Side-chain swaps in an antibody Fv against a Salinarimonas protein

The target is an HTH cro/C1-type domain-containing protein from Salinarimonas.

Target sequence (residues named without a prefix): MTLKELLGSNVRAARNARGWSQALLAEKAGMAVNSVGRMERGEMGLSFKRIDAVANALDVEPAALFAVEPPVTPTPEKARLLHRIQVLLHRMSEEELLRLMRVVKAVET

Starting Fv (heavy chain H: and light chain L:, each numbered sequentially): VH: EVQLVESGGGLVQPDGSLRLSCAVSGYSSISRSTLNWIRQAPGKGLEWVASVSRNGNTNYNPSVKGRITISRDDSKNTFYLQMNSLRAEDTAVYYCARGKRDPYGIRIDVWGQGTLVTVSS VL: DIQLTQSPSSLSASVGDRVTITCRASQSLLSERFNFLNWYQQKPGKAPKLLIYAARSLQSGVPSRFSGSGSGTDFTLTISSLQPEDFATYYCQQNLYNLITFGQGTKVEIK

This is the structural model for those sequences.
Amino acid sequence: MTLKELLGSNVRAARNARGWSQALLAEKAGMAVNSVGRMERGEMGLSFKRIDAVANALDVEPAALFAVEPPVTPTPEKARLLHRIQVLLHRMSEEELLRLMRVVKAVET
Amino acid sequence: EVQLVESGGGLVQPDGSLRLSCAVSGYSSISRSTLNWIRQAPGKGLEWVASVSRNGNTNYNPSVKGRITISRDDSKNTFYLQMNSLRAEDTAVYYCARGKRDPYGIRIDVWGQGTLVTVSS
Amino acid sequence: DIQLTQSPSSLSASVGDRVTITCRASQSLLSERFNFLNWYQQKPGKAPKLLIYAARSLQSGVPSRFSGSGSGTDFTLTISSLQPEDFATYYCQQNLYNLITFGQGTKVEIK
């Protein structure tokens, strides 16, 4: 996903969560309606000034328009496994942790 | 760290008026903050009252529209709730609370301790 | 208006119990891949505390025994092993369309 696609997707999500049309966002951000449509589809980017205007209109921090997804809680099963792993890690020396990191990296391939 | 402190609560007569204040600290400026007023009648649940965004846009619970005005004064790092034509059902603890808006919603993550408003003759 | 109905209204439980609280919305809270539902904890005489946002995401500083699930109209808060400090009232909250609504609350009491 490109930065233009990410920006467009997040703007569309924030706009729709407010129940706004593209025309209303365009009015509030000082943009042409067609430009809002193209930006939301990832077909054009925005200057930093326009990003600020869109973020202000939507009442979000500019950085939030580049959020990928909210973090989610692990399933109860994964949470239990993560807790057990954390307990084991707290008993390890620095040398043991370094070895463990090499093993973990190999498993992630 | 952000802190919110409400003030201005107290006893008021029916049809009276009251202005609540919310002082914000832990920011360089409140111009980057969005504020909510949320109230809770004694023994009851939470009820959202109003919001003012960082750009000054306001939203109100339909149940209070026309009687209540939310505002902000960035030079004083303070938000206000002006309440008019007060009724017995407006008796509640009033919280100011920061809301963070993201594409995935509004998080109300910092709350003040509340100020009590009692409407009685 | 989007209405939120929590169930049960109250429950009694012991330390170590698994507790499940549900929240039903009168219309879908799913918009553009996100669910616009949060969970809060409130202890007597205290301000509420955010636990879960976006239906399933844990707020920073909240213990991992709290989890959220569900999508659309049906949502669940789960406490996997109830602790003494978890006896409180829990609220769901929606924030779609510039309006904020809370459920009626679920009181969790010691058995």
């Amino acid at each position: 996903m490109t930065l233009k696609e990410l920006l467009g997707s997040n703007v569309r999500a924030a706009r729709n969560a407010r129940g706004w049309s593209q025309a209303l966002l365009a009015e509030k951000a000082g943009m042409a309606v067609n430009s809002v449509g193209r930006m939301e589809r990832g077909e054009m980017g925005l200057s930093f000034k326009r990003i600020d205007a869109v973020a202000n209109a939507l009442d979000v921090e500019p950085a939030a328009l580049f959020a990928v997804e909210p973090p989610v809680t692990p399933t109860p099963e994964k949470a239990r496994l993560l807790h057990r792993i954390q307990v084991l890690l707290h008993r390890m020396s620095e040398e043991e942790l370094l070895r463990l990191m090499r093993v973990v990296k190999a498993v992630e391939t | 760290e952000v802190q919110l402190v409400e003030s201005g609560g107290g006893l008021v007569q029916p049809d009276g008026s009251l202005r609540l204040s919310c002082a914000v600290s832990g920011y360089s400026s409140i111009s980057r903050s969005t504020l909510n007023w949320i109230r809770q009648a004694p023994g009851k649940g939470l009820e959202w009252v109003a919001s003012v965004s960082r750009n000054g846009n306001t939203n109100y619970n339909p149940s209070v529209k026309g009687r209540i005005t939310i505002s902000r004064d960035d030079s004083k790092n303070t938000f206000y709730l002006q309440m008019n034509s007060l009724r017995a059902e407006d008796t509640a603890v009033y919280y100011c609370a920061r809301g963070k808006r993201d594409p995935y919603g509004i998080r109300i993550d910092v709350w003040g301790q509340g100020t009590l408003v009692t409407v009685s003759s | 208006d989007i209405q939120l109905t929590q169930s049960p209204s109250s429950l009694s439980a012991s330390v170590g119990d698994r507790v499940t609280i549900t929240c039903r919305a009168s219309q879908s809270l799913l918009s553009e891949r996100f669910n616009f539902l949060n969970w809060y904890q409130q202890k007597p005489g205290k301000a509420p505390k955010l636990l879960i946002y976006a239906a399933r995401s844990l707020q920073s500083g909240v213990p991992s025994r709290f989890s959220g699930s569900g999508s659309g109209t049906d949502f669940t808060l789960t406490i996997s092993s109830l602790q003494p400090e978890d006896f409180a009232t829990y609220y769901c909250q929606q924030n779609l369309y510039n309006l904020i609504t809370f459920g009626q609350g679920t009181k969790v009491e010691i058995k």

All structures and binding effects here are computer predictions, not measurements.

1. With T to D at position H:34 and Y to W at position H:104, which way does binding move from the start? Predicted binding improves, making this the current lead, on which the next step builds. In CDR-H3, the larger ring of H:W104 keeps P70 and also reaches A67. In CDR-H1, H:D34 trades a hydrogen bond to the target's D59 for an encounter between like charges. The extra packing may outweigh that repulsion, but neither swap is tested alone.

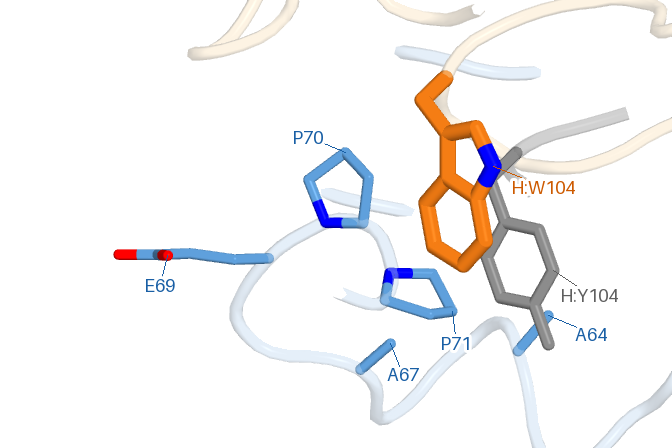
Y to W at position H:104, with the old side chain gray, the new one orange, and target residues including A67 and P70 blue. Dashes in these pictures mark polar contacts in a single prediction; only those that persist from model to model count as bonds in the text.

2. Are S to G at position H:53, S to R at position L:57 and L to K at position L:58 expected to increase affinity? No, a decrease is expected, so the current lead stays. In CDR-L2, L:R57 gains a salt bridge with E69, but L:K58 gives up packing and a backbone hydrogen bond with T73. That loss, or flexibility from the glycine, may outweigh the new charge pair.

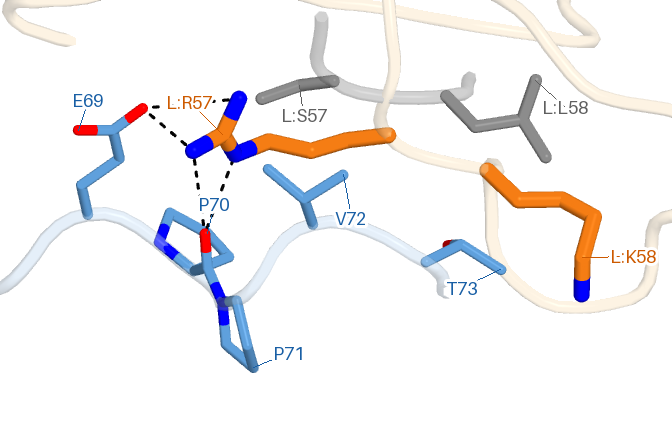
S to R at position L:57 and L to K at position L:58, with target residues E69 to T73.

3. Are N to T at position L:95, Y to G at position L:97 and N to S at position L:98 together a gain or a loss? They are a predicted gain and enter the current lead. Within CDR-L3, L:G97 keeps the backbone hydrogen bond to A17 and also bonds to N16, while L:S98 loses its bond to A17 and L:T95 stays peripheral. Glycine may let the loop settle closer to the target helix, though its effect is not isolated.

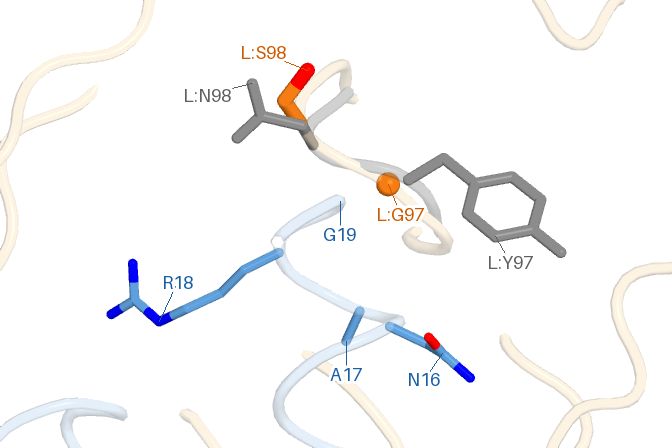
Y to G at position L:97 and N to S at position L:98, with target residues N16 to G19.

4. If we introduce D to Q at position H:102, R to Y at position H:107 and S to A at position L:57, should the binder improve? No, expect a decline; the swaps are dropped. These positions at most graze the target, before or after. Nearby H:P103 loses contact with L65, but the contacts offer little other explanation.

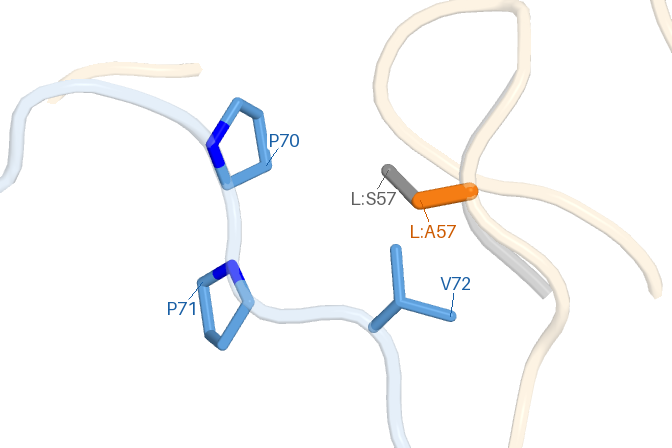
S to A at position L:57, with target P70, P71 and V72.

5. Will R to S at position L:56 and S to A at position L:57 let the binder engage more strongly? No, it is predicted to bind about as strongly, and the current lead stands. Neither residue at L:56 holds a steady contact, and L:57 only brushes the target. This hints that the heavy-chain swaps account for the decline in step 4.

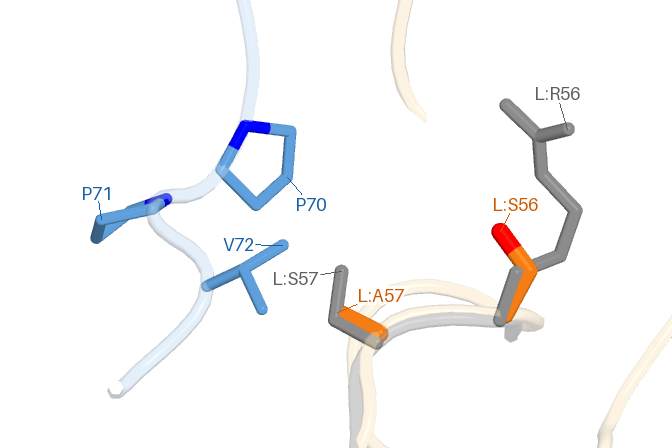
R to S at position L:56 and S to A at position L:57, with target P70, P71 and V72.

6. Which way does binding go with F to Y at position L:36, T to S at position L:95 and L to V at position L:96? Modelled binding deteriorates sharply, and nothing is kept. In CDR-L1, L:Y36 hydrogen-bonds to the backbone of A13 but no longer packs against it. The shorter L:V96 loses N16, while L:S95 still just skims A17. Poorer packing along this helix is a plausible cause.

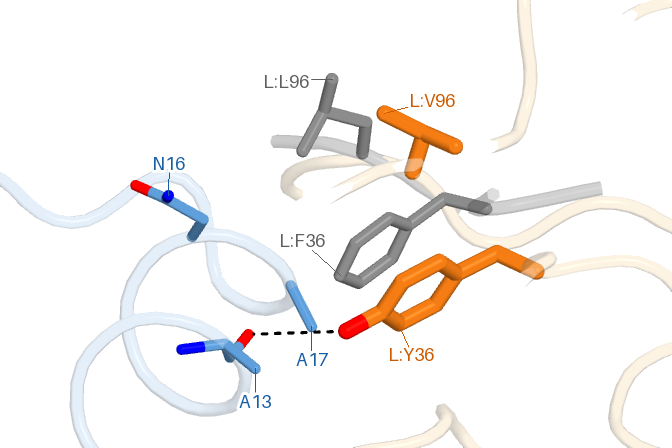
F to Y at position L:36 and L to V at position L:96, with target A13, N16 and A17.

7. Are S to G at position H:53, A to T at position L:54 and L to F at position L:96 expected to raise affinity? No, a large decrease is expected, so they are discarded. H:G53 remains marginal, L:T54 still rests on P70 and L:F96 on N16, yet CDR-H3 loses contact with L65 and P71. Added bulk may disturb the fit, though the contacts hardly explain so large a drop.

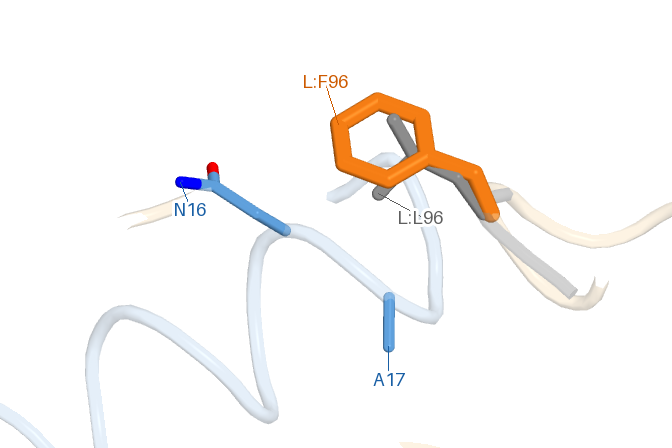
L to F at position L:96, with target N16 and A17 and the old binder laid onto the new pose.

8. Do R to N at position H:54, D to Y at position H:102 and R to Y at position L:33 amount to a gain or a loss? The prediction is a heavy loss, leaving the current lead unchanged. Neutral H:N54 cannot keep the salt bridge to the target's D59, and L:Y33 forfeits hydrogen bonds to S9, N10 and the V68 backbone. H:102 stays peripheral, so the missing arginines are the likelier causes.

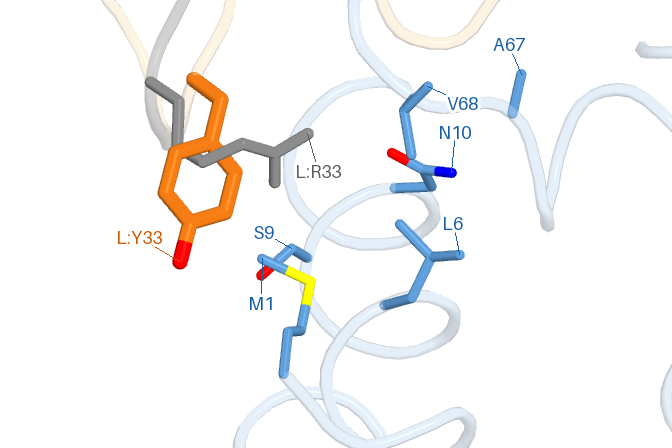
R to Y at position L:33, with target residues including S9, N10 and V68.

9. If we introduce N to D at position H:59, L to R at position L:30 and S to A at position L:57, should the binder improve? Yes, improvement is expected, and all three join the current lead. In CDR-H2, H:D59 comes just within reach of R18, suggesting a mild charge attraction. L:R30 has no steady partner and L:A57 only grazes P70, so the contacts leave the gain largely unexplained.

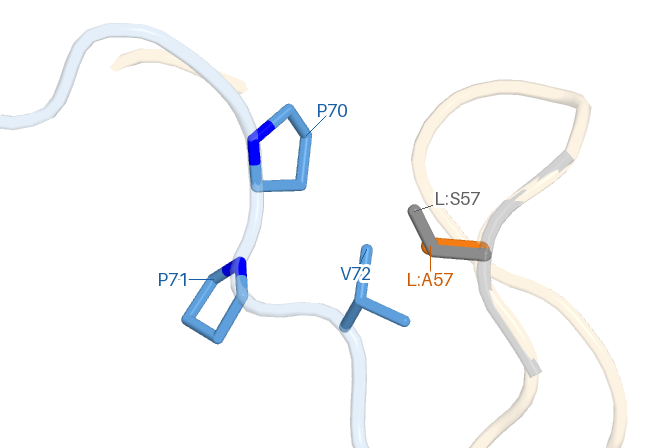
S to A at position L:57, with target P70, P71 and V72.

10. Will S to T at position L:31 and E to G at position L:32 strengthen engagement? No, it is predicted to be far weaker, and the pair is dropped. L:E32 lies along S9, R12 and A13, with a hydrogen bond to S9 and a salt bridge to R12; glycine has no side chain to do any of this. L:T31 touches N16 but loses the serine's hydrogen bond. CDR-L1 appears to depend on this polar network.

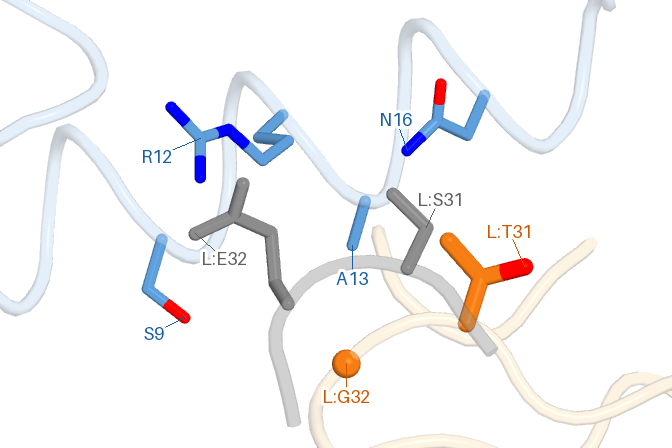
S to T at position L:31 and E to G at position L:32, with target S9, R12, A13 and N16.

11. In which direction do D to R at position H:34, N to I at position H:57 and F to I at position L:36 move binding? Computed binding falls steeply, so the current lead holds. H:R34 turns repulsion from the target's D59 into a salt bridge. However, H:I57 cannot hydrogen-bond to K28, and L:I36 loses the ring's close fit against A13 and A17. The better charge pairing apparently fails to compensate.

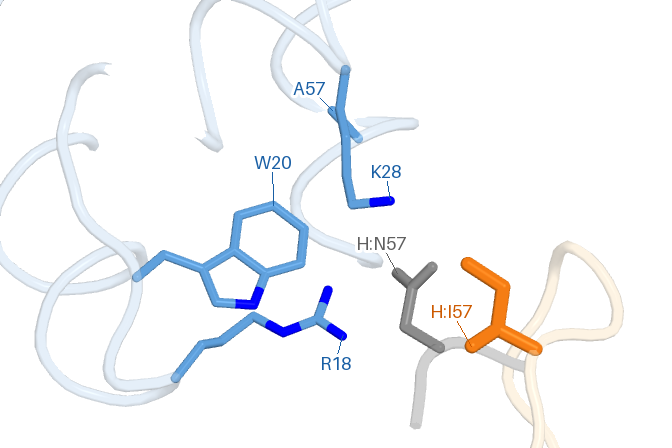
N to I at position H:57, with target R18, W20, K28 and A57.

12. Are N to R at position H:55 and D to I at position H:59 expected to increase affinity? No, a large decrease is expected, and neither is kept. H:R55 leans on N56 without the asparagine's hydrogen bond to its backbone, and H:I59 loses the faint contact with R18. Both swaps also make CDR-H2 more positive, which may be unwelcome near R18 and K28.

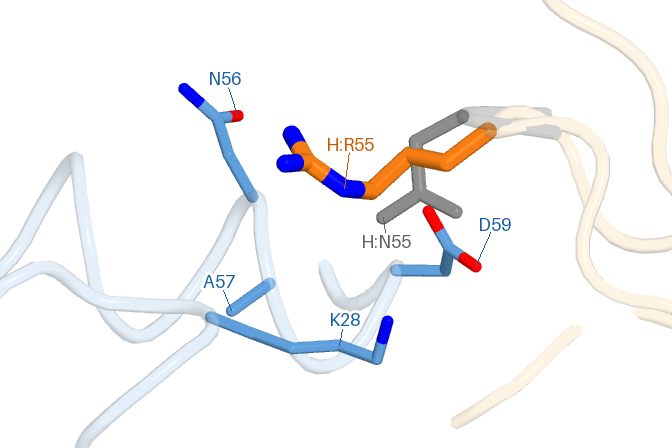
N to R at position H:55, with target K28, N56, A57 and D59.

13. Would you call D to W at position H:34, P to V at position H:103 and R to S at position L:56 a gain or a loss? They are a large predicted loss and are set aside. H:W34 removes the repulsion from the target's D59, H:V103 keeps the proline's partners N10, A64 and L65, and L:S56 loses only a glancing contact with E69. Elsewhere, salt bridges form while H:N57 releases K28. The contacts do not explain the drop; proline may help shape CDR-H3.

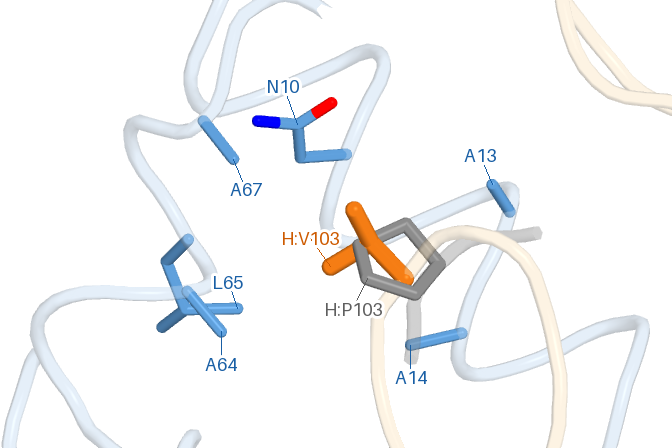
P to V at position H:103, with target residues including N10, A64 and L65.

14. With P to Y at position H:103, E to D at position L:32 and S to D at position L:98, should we expect improvement? No, expect a steep decline; the current lead remains. H:Y103 adds hydrogen bonds to the backbone from A67 to E69, and L:D98 pairs with R18. But H:W104 loses A67 and P71, and the shorter L:D32 keeps its bridge to R12 while losing S9. The new contacts may come at the expense of better ones.

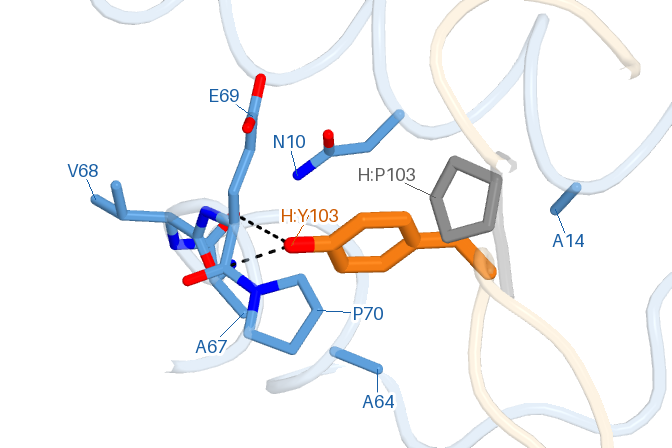
P to Y at position H:103, with target residues including N10, A67, V68 and E69.

15. Will R to P at position L:33 and F to Y at position L:36 let the binder hold the target more strongly? No, far less strongly by prediction, so both are dropped. Proline cannot replace the arginine's hydrogen bonds to S9, N10 and the backbone of A67 and V68. L:Y36 again trades packing against A13 for a hydrogen bond, and the binder shifts on the target. Either swap could contribute.

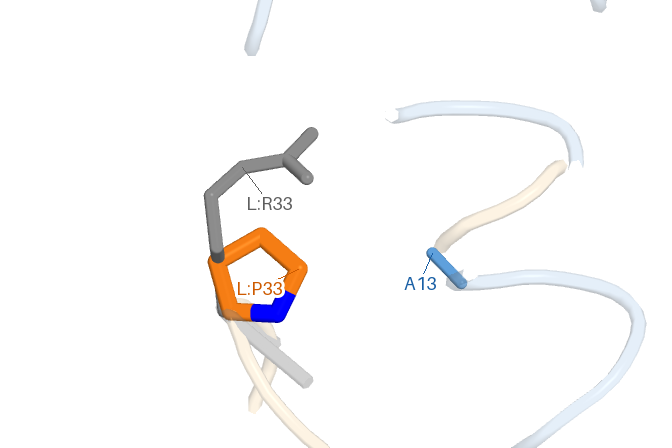
R to P at position L:33, with target A13 and the old binder laid onto the new pose.

16. Are R to L at position H:54, F to N at position L:34 and A to N at position L:54 a gain or a loss? They are computed to be a severe loss and are not kept. H:L54 gives up the salt bridge to the target's D59, L:N34 loses the ring's packing against A13 and P70, and L:N54 only skims P70. Polar amides seem poorly suited to this nonpolar patch.

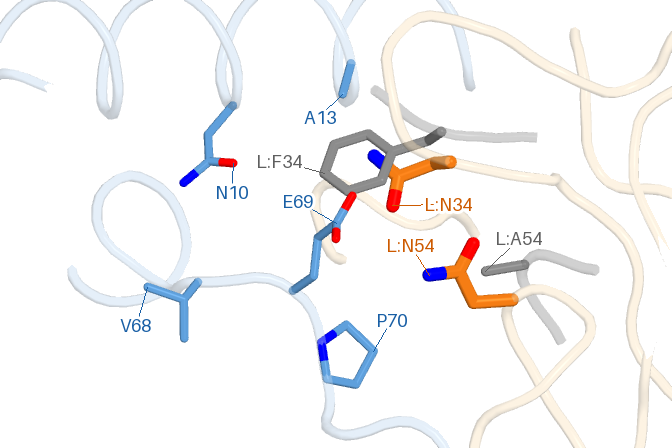
F to N at position L:34 and A to N at position L:54, with target residues including A13, E69 and P70.

The best design combines the swaps of steps 1, 3 and 9. It is predicted to bind far better than the start, with a confidently modelled interface.

Final sequence: VH: EVQLVESGGGLVQPDGSLRLSCAVSGYSSISRSDLNWIRQAPGKGLEWVASVSRNGNTDYNPSVKGRITISRDDSKNTFYLQMNSLRAEDTAVYYCARGKRDPWGIRIDVWGQGTLVTVSS VL: DIQLTQSPSSLSASVGDRVTITCRASQSLRSERFNFLNWYQQKPGKAPKLLIYAARALQSGVPSRFSGSGSGTDFTLTISSLQPEDFATYYCQQTLGSLITFGQGTKVEIK

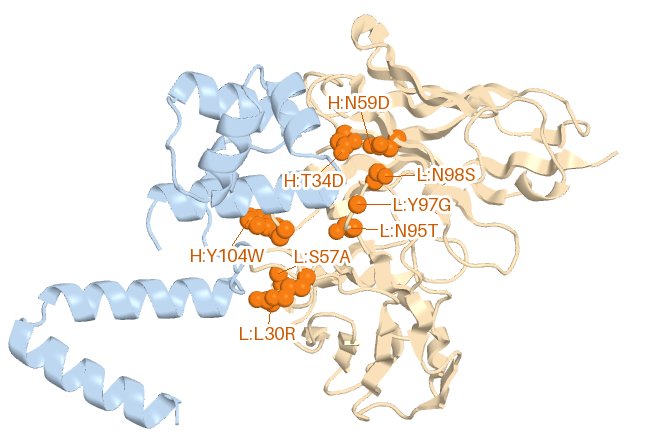
The whole final complex, with the target pale blue, the binder pale orange and side chains that differ from the start as orange spheres.

Because the swaps come in groups, preferences at single positions are inferences. Along the target helix from S9 to A17, the predictions favor hydrogen-bonding serine at L:31, long acidic glutamate at L:32 and arginine at L:33. They also favor phenylalanines at L:34 and L:36 over the alanines, leucine at L:96 and flexible glycine at L:97. Against A64 to P71, they favor proline at H:103, a broad tryptophan ring at H:104 and small alanine at L:54. In CDR-H2, they favor arginine at H:54 opposite the target's D59, with asparagines at H:55 and H:57 bonding to N56 and K28.

The predictions argue against stripping those polar side chains, making the nonpolar patch polar, or replacing the CDR-H3 proline. They also caution against trading established contacts for a new salt bridge: several variants gain one and still fare worse, while the best design tolerates like charges at H:D34 and H:R101.